# Mutating a minibinder against a Bacillota recombinase family protein

The surface this binder covered was mostly helical, with hydrophobic side chains lying among charged ones and a tryptophan-bearing loop alongside. It belongs to a recombinase family protein from Bacillota, and the sequence used may be just one domain.

Target sequence: MKKKLKAWIFCRVAPHSPTSLLTFQKEQLEEIAEACNMEVVGTTQVISDGKWLNGFEIKSLLIQIRRKKFDILLINSPYRISIYPDVYEEFETICRLYNVKVLTYMDYISK

Starting 65-residue minibinder: MSREELEREIREKIELFRKNIDKFPPEIAKFFEKKAKIFLENPNLSIEELRQLLSATSLIDFFVQ

A model of the two together, with the target as the first chain:
């Protein structure tokens, strides 16, 4: 059996969103992991407005990225990481520096 | 956050970046240099522009810890 790629699932919804949206994001990303034969090694679920990257859950995710604990970050869309496109692009640059590929749900379904 | 609080926090992050410039990969340093320039050269930024700058400069902590 080939060694599985390690995936981390990251989900975020705005404070006034139905909690079911968080579950829905998680389920969509779990489907990707299963379809691509990835081992999910972590899941982060956050309720925040997406404006701040210094929250505990984002900080913890960045530490795992720096330590190269997984290969693929699964997110629904870039907006889940930050509502600011330039901040997201810098986050993705950090991922690339540590050989973590960000895979979005939209990337997956467009195949 | 008030305007004054946003400006204070951003200034603190920029100073932290400058004191620790050797800890930043070049492409990352360029990003923070650009944000610092925007903040320092534009005294009349809107509250939302300041929020965006603070969000962007919060990533400085990742490299300095």
């Amino acid at each position: 059996m080939k060694k599985k790629l390690k995936a981390w699932i990251f989900c975020r919804v705005a404070p006034h969103s139905p909690t079911s949206l968080l579950t829905f994001q998680k389920e969509q990303l779990e489907e990707i992991a299963e379809a691509c034969n990835m081992e999910v090694v972590g899941t982060t679920q956050v309720i925040s407005d997406g404006k701040w990257l210094n929250g505990f859950e984002i900080k913890s995710l960045l530490i795992q990225i720096r330590r190269k604990k997984f290969d693929i970050l699964l997110i629904n869309s870039p907006y889940r990481i930050s509502i600011y496109p330039d901040v997201y692009e810098e986050f993705e640059t950090i991922c690339r520096l540590y050989n973590v590929k960000v895979l979005t749900y939209m990337d997956y379904i467009s195949k | 956050m008030s305007r004054e609080e946003l400006e204070r926090e951003i200034r603190e992050k920029i100073e932290l970046f400058r004191k620790n410039i050797d800890k930043f990969p070049p492409e990352i340093a360029k990003f923070f240099e650009k944000k610092a320039k925007i903040f320092l050269e534009n005294p009349n930024l809107s509250i939302e522009e300041l929020r965006q700058l603070l969000s962007a400069t919060s990533l400085i902590d990742f490299f300095v810890q």

All structures and binding effects described here were computed, and none were measured in a lab. Each candidate was built from the current lead and compared with it, beginning with the starting design.

## I28K/K35I/R51W

Predicted affinity decreased sharply with I28K/K35I/R51W, and no reliable binding pose emerged. Binder I28 had rested against target T93 and L97, binder K35 had formed a salt bridge with target D86, and binder R51 had only grazed the target. Charging a hydrophobic contact and removing an ion pair could both be costly, but their effects could not be separated.

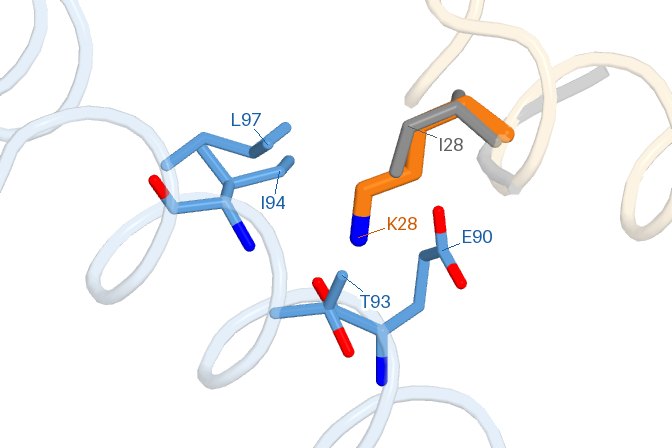
I28K laid onto the earlier pose near target E90, T93, I94 and L97, with the old side chain gray, the new one orange and target residues blue. Dashes in these pictures mark polar contacts in a single prediction; the description keeps to bonds found in a majority of the models.

## F62L

F62L made the modelled interaction much weaker. Binder F62, on helix 3, had nestled against target L62, R66, I94 and Y98, with a backbone hydrogen bond to R66. Leucine gave no dependable pose, suggesting that hydrophobicity alone was not enough in this setting.

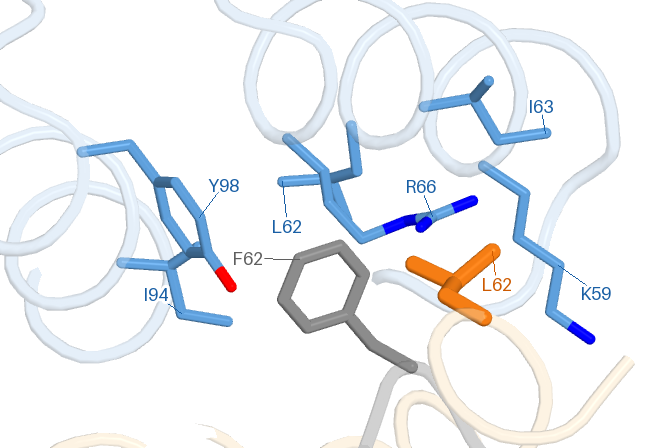
Binder F62L beside target L62, R66, I94 and Y98.

## F31I/Q52K/F62I

With F31I/Q52K/F62I, predicted affinity increased, and this candidate became the current lead. Binder K52 formed a salt bridge with target D86, where glutamine had made a hydrogen bond, and traded packing on target Y84 for W52. Binder I62 sat against target L62 and I63, keeping the backbone bond to R66. Binder I31 only brushed target T93, whereas phenylalanine had lain against E90.

The pose shifted too: binder K35 switched from target D86 to E90, and binder S55 hydrogen-bonded to the backbone of target L53. Having a lysine for each carboxylate plausibly helped, though no single mutation can take the credit.

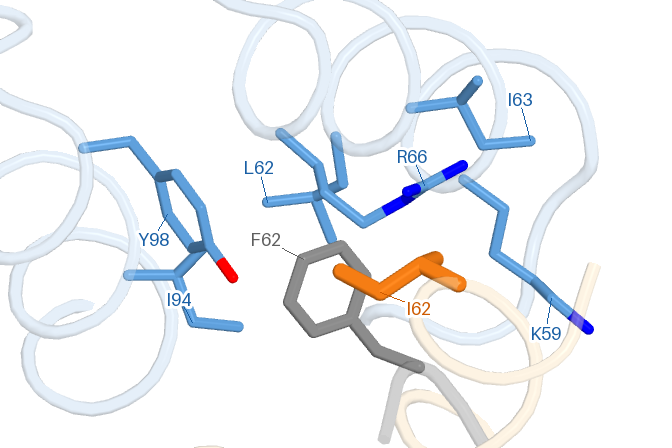
Binder F62I with target L62, I63, R66 and I94.

## K52Y/S55Y/Q65E

The modelled interaction got weaker with K52Y/S55Y/Q65E, so the mutations were dropped. Binder Y52 still touched target W52 but could not form the salt bridge to D86. Binder Y55 spread across target W52, L53 and N54 without serine's backbone hydrogen bond, while binder position 65 stayed marginal. Binder D61 also lost its bridge to target K59. The extra aromatic packing apparently did not repay these polar losses.

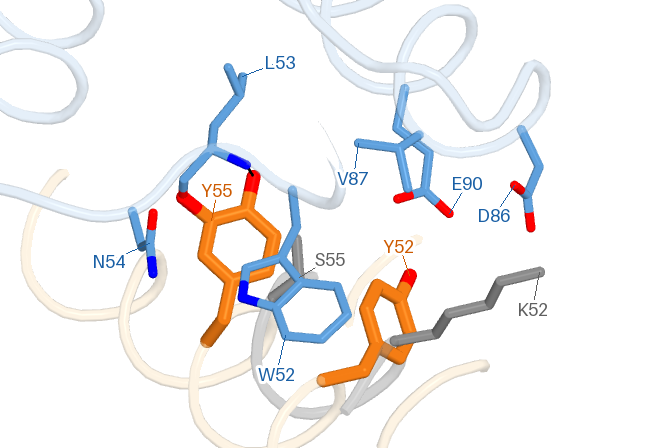
Binder S55Y and K52Y near target W52, L53, N54 and D86.

## K34R

K34R left predicted affinity essentially unchanged and was not kept. Neither lysine nor arginine at this helix 2 position made lasting contact with the target.

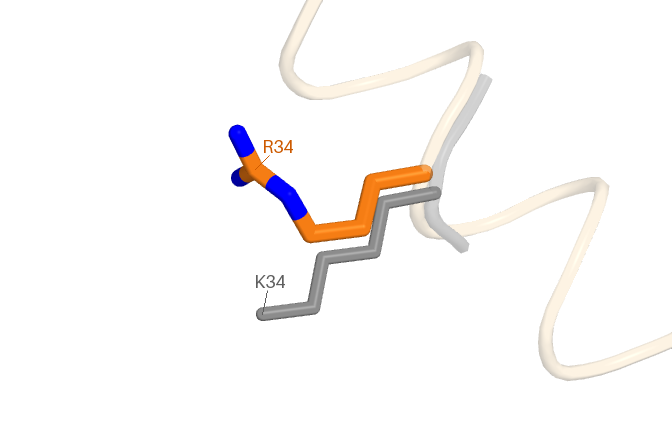
Binder K34R, with no target residue close enough to draw.

## D61A

D61A caused a large decrease in predicted affinity, leaving no credible pose. Binder D61, on helix 3, had paired with target K59. Alanine has neither the charge nor the reach to do that, so the salt bridge was probably an important anchor.

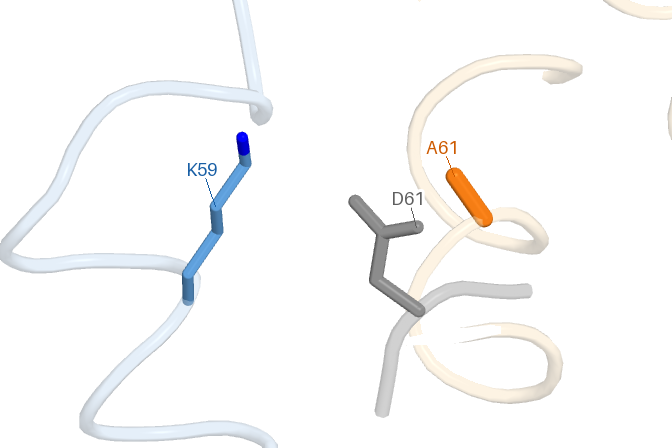
Binder D61A next to target K59.

## K35F

The modelled interaction became far weaker with K35F, and the binder could not be placed reliably. Binder K35 had supplied a positive charge opposite target E90. A phenyl ring offers that carboxylate no comparable partner, which likely explains the loss.

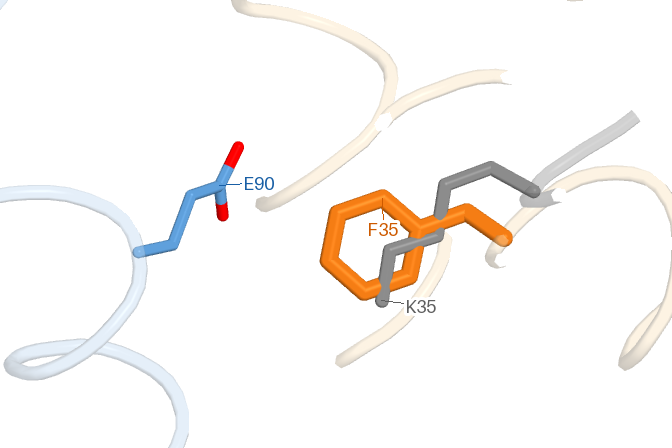
Binder K35F next to target E90.

## K35E/R51Q/D61S

Predicted affinity decreased steeply for K35E/R51Q/D61S. Binder E35 put a negative charge near target E90, and binder S61 hardly reached target K59, so both salt bridges were gone. Binder Q51 lay against target W52 as arginine had. The result fit the single mutations at positions 35 and 61, without revealing each one's share here.

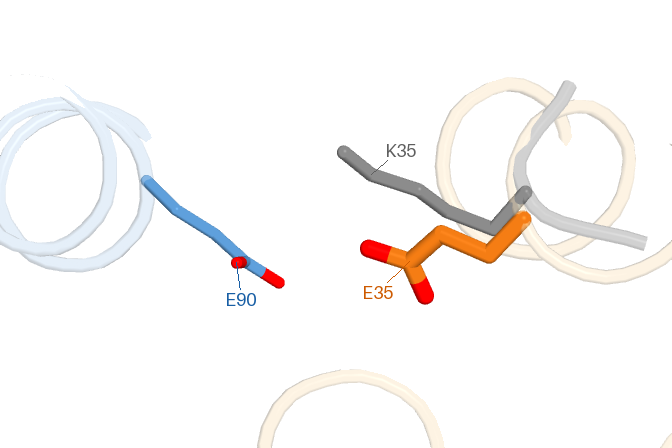
Binder K35E beside target E90.

## I62D

I62D greatly weakened the modelled interaction, and no trustworthy pose remained. Binder I62 had been packed against target L62 and I63. Aspartate there would probably shed water without adequate compensation, even with target R66 nearby.

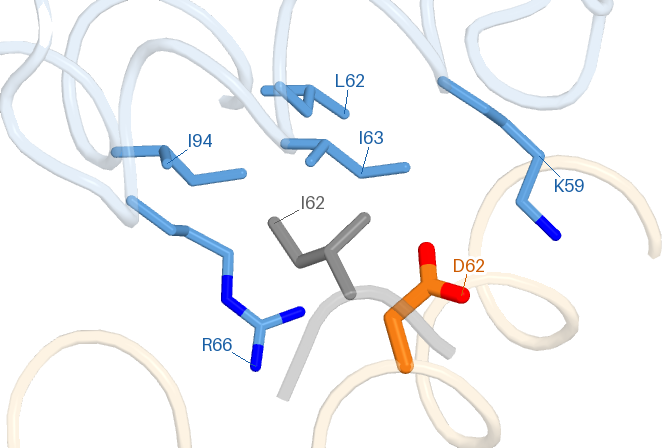
Binder I62D among target K59, L62, I63, R66 and I94.

## I62E

I62E also brought a large decrease in predicted affinity and no reliable pose. Glutamate's extra methylene did not rescue the acid, suggesting that the nonpolar surface of target L62 and I63 mattered more than the neighboring positive charges.

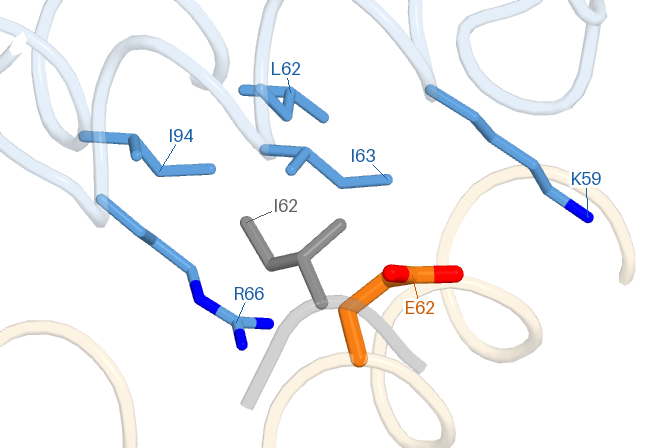
Binder I62E among target K59, L62, I63, R66 and I94.

## I21P

Predicted affinity increased with I21P, which was carried forward. Neither residue at this binder loop position held a contact with the target, but binder E27 gained a salt bridge to target R96. Proline restricts the backbone and may have helped position the following helix.

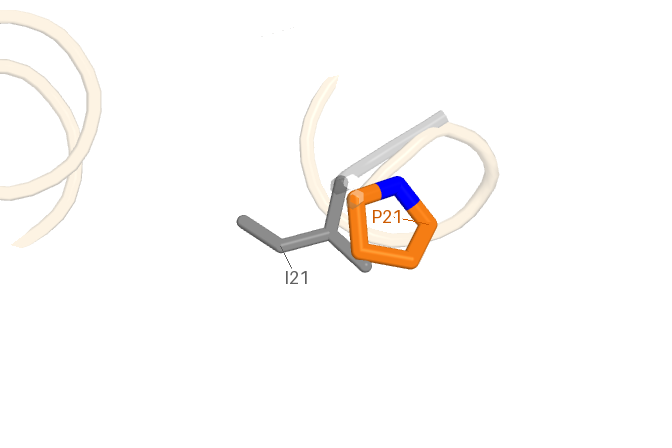
Binder I21P, with no target residue within drawing range.

## F32L

F32L made the modelled interaction stronger and joined the current lead. This helix 2 position had no persistent target contact before or after. Elsewhere, binder I28 and F63 gained packing on target I94, while binder E48 and L59 lost theirs on target W52 and L53, respectively. The smaller side chain may have let the helices settle differently.

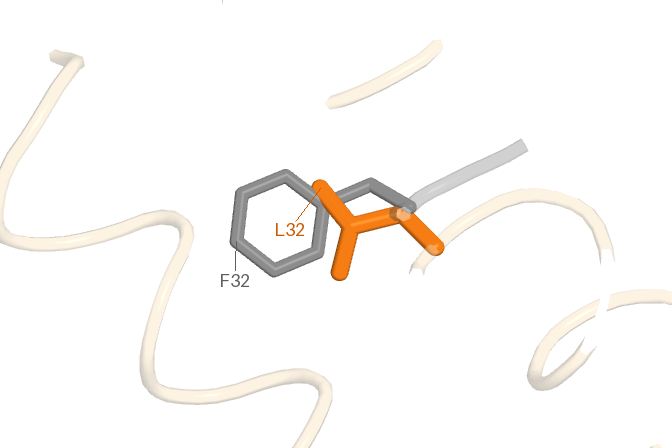
Binder F32L, with no target residue near enough to show.

## S55N

For S55N, predicted affinity decreased substantially. Binder N55 kept serine's contact with target W52 and its hydrogen bond to the L53 backbone, and even added one to E90. However, packing was lost between binder I28 and target I94, binder S58 and target N54, and binder D61 and target K59. The larger side chain may have nudged the binder out of place, although the local contacts did not explain the drop.

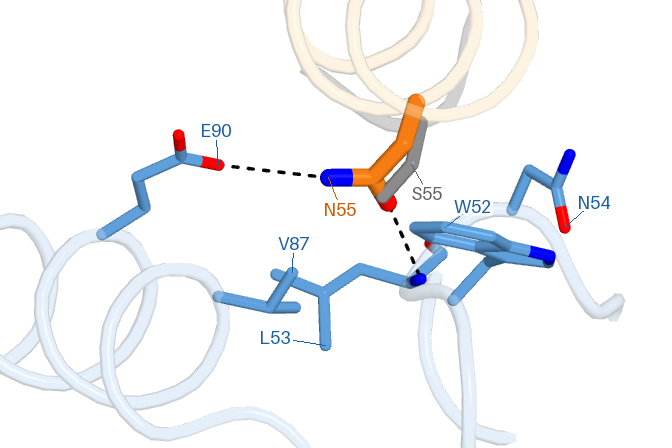
Binder S55N near target W52, L53 and E90.

## E48D/S55A/L59D

E48D/S55A/L59D left the modelled interaction much weaker, with no convincing pose. Binder E48 and L59 had touched the target only lightly. Alanine removed the hydroxyl of binder S55, the likely partner for the target L53 backbone, and binder D59 would put an acid near target L62 and E90. Either could have hurt, but neither was tested alone.

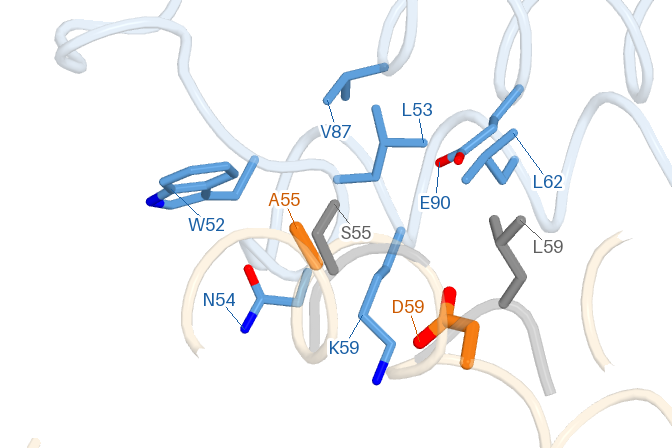
Binder S55A and L59D laid onto the earlier pose near target W52, L53, L62 and E90.

## F24V

F24V increased predicted affinity and was kept. This binder loop position made no steady target contact with either side chain. Binder L59 took over from F63 in packing against target I94, and binder S58 lost contact with target N54. The effect was presumably indirect, and these exchanges did not clearly account for it.

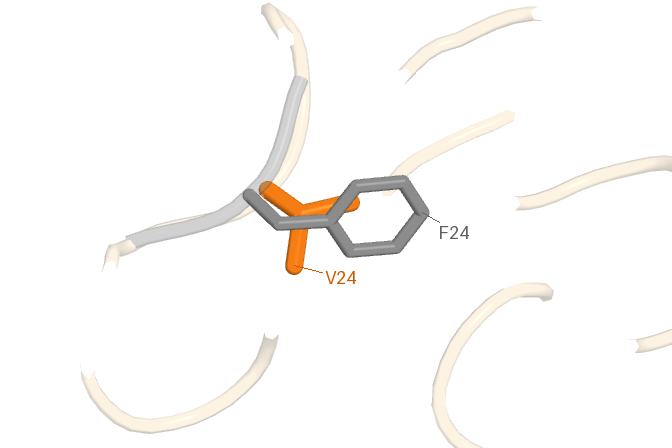
Binder F24V, with no target residue close enough to draw.

## E48Q

With E48Q, the modelled interaction stayed about the same, so the current lead stood. Binder E48 had by then formed a salt bridge with target K51, whereas glutamine only skimmed target K51, W52 and Y84. That ion pair apparently contributed little.

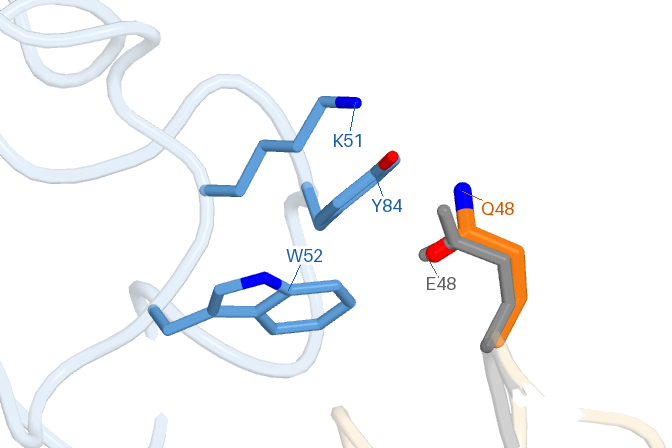
Binder E48Q near target K51, W52 and Y84.

## I60V

I60V made no appreciable difference to predicted affinity and was not adopted. Neither side chain at this helix 3 position engaged the target consistently, although binder F63 regained contact with target I94.

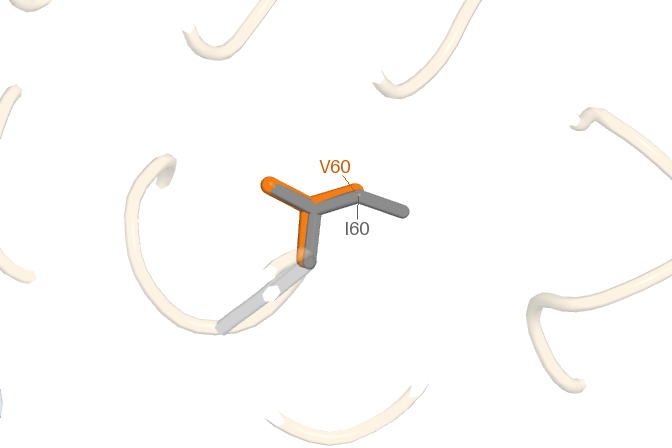
Binder I60V, with no target residue near enough to show.

## The resulting design

The best design overall carried I21P/F24V/F31I/F32L/Q52K/F62I. Its interface was confidently modelled, and its predicted affinity was far higher than that of the starting design.

Final sequence: MSREELEREIREKIELFRKNPDKVPPEIAKILEKKAKIFLENPNLSIEELRKLLSATSLIDIFVQ

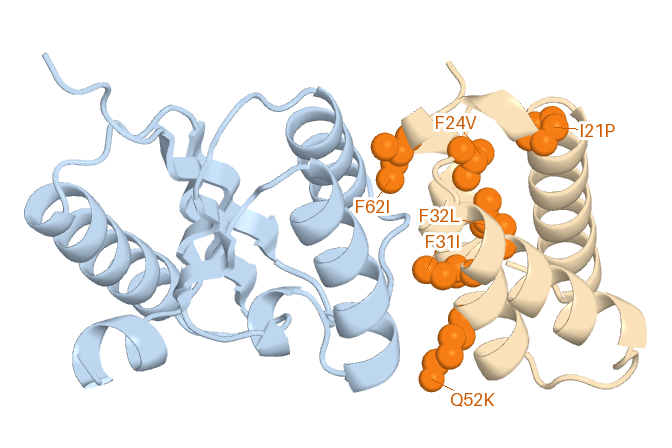
The final complex, with the target pale blue, the binder pale orange and side chains that differ from the start as orange spheres.

## What this target wants

The predictions favored a hydrophobic contact patch supported by matched charges. Binder I62 covered target L62, I63 and I94, with binder I28, L59 and F63 extending the packing across target I94, L97 and Y98. Acids at binder position 62 fared very badly, as did leucine in the starting design.

The best-supported charges were binder K35 opposite target E90 and binder D61 opposite target K59. Binder K52 paired with target D86 and E27 with target R96, though neither was tested alone. The charge on binder E48 appeared dispensable.

Beside the target's W52 loop, the models favored a small serine at binder position 55, hydrogen-bonded to the L53 backbone. Away from the interface, they favored proline at binder position 21 and smaller hydrophobic residues at 24 and 32. The changes to avoid, on these predictions, were removing the charges at 35 or 61, adding charge to the hydrophobic patch and enlarging position 55.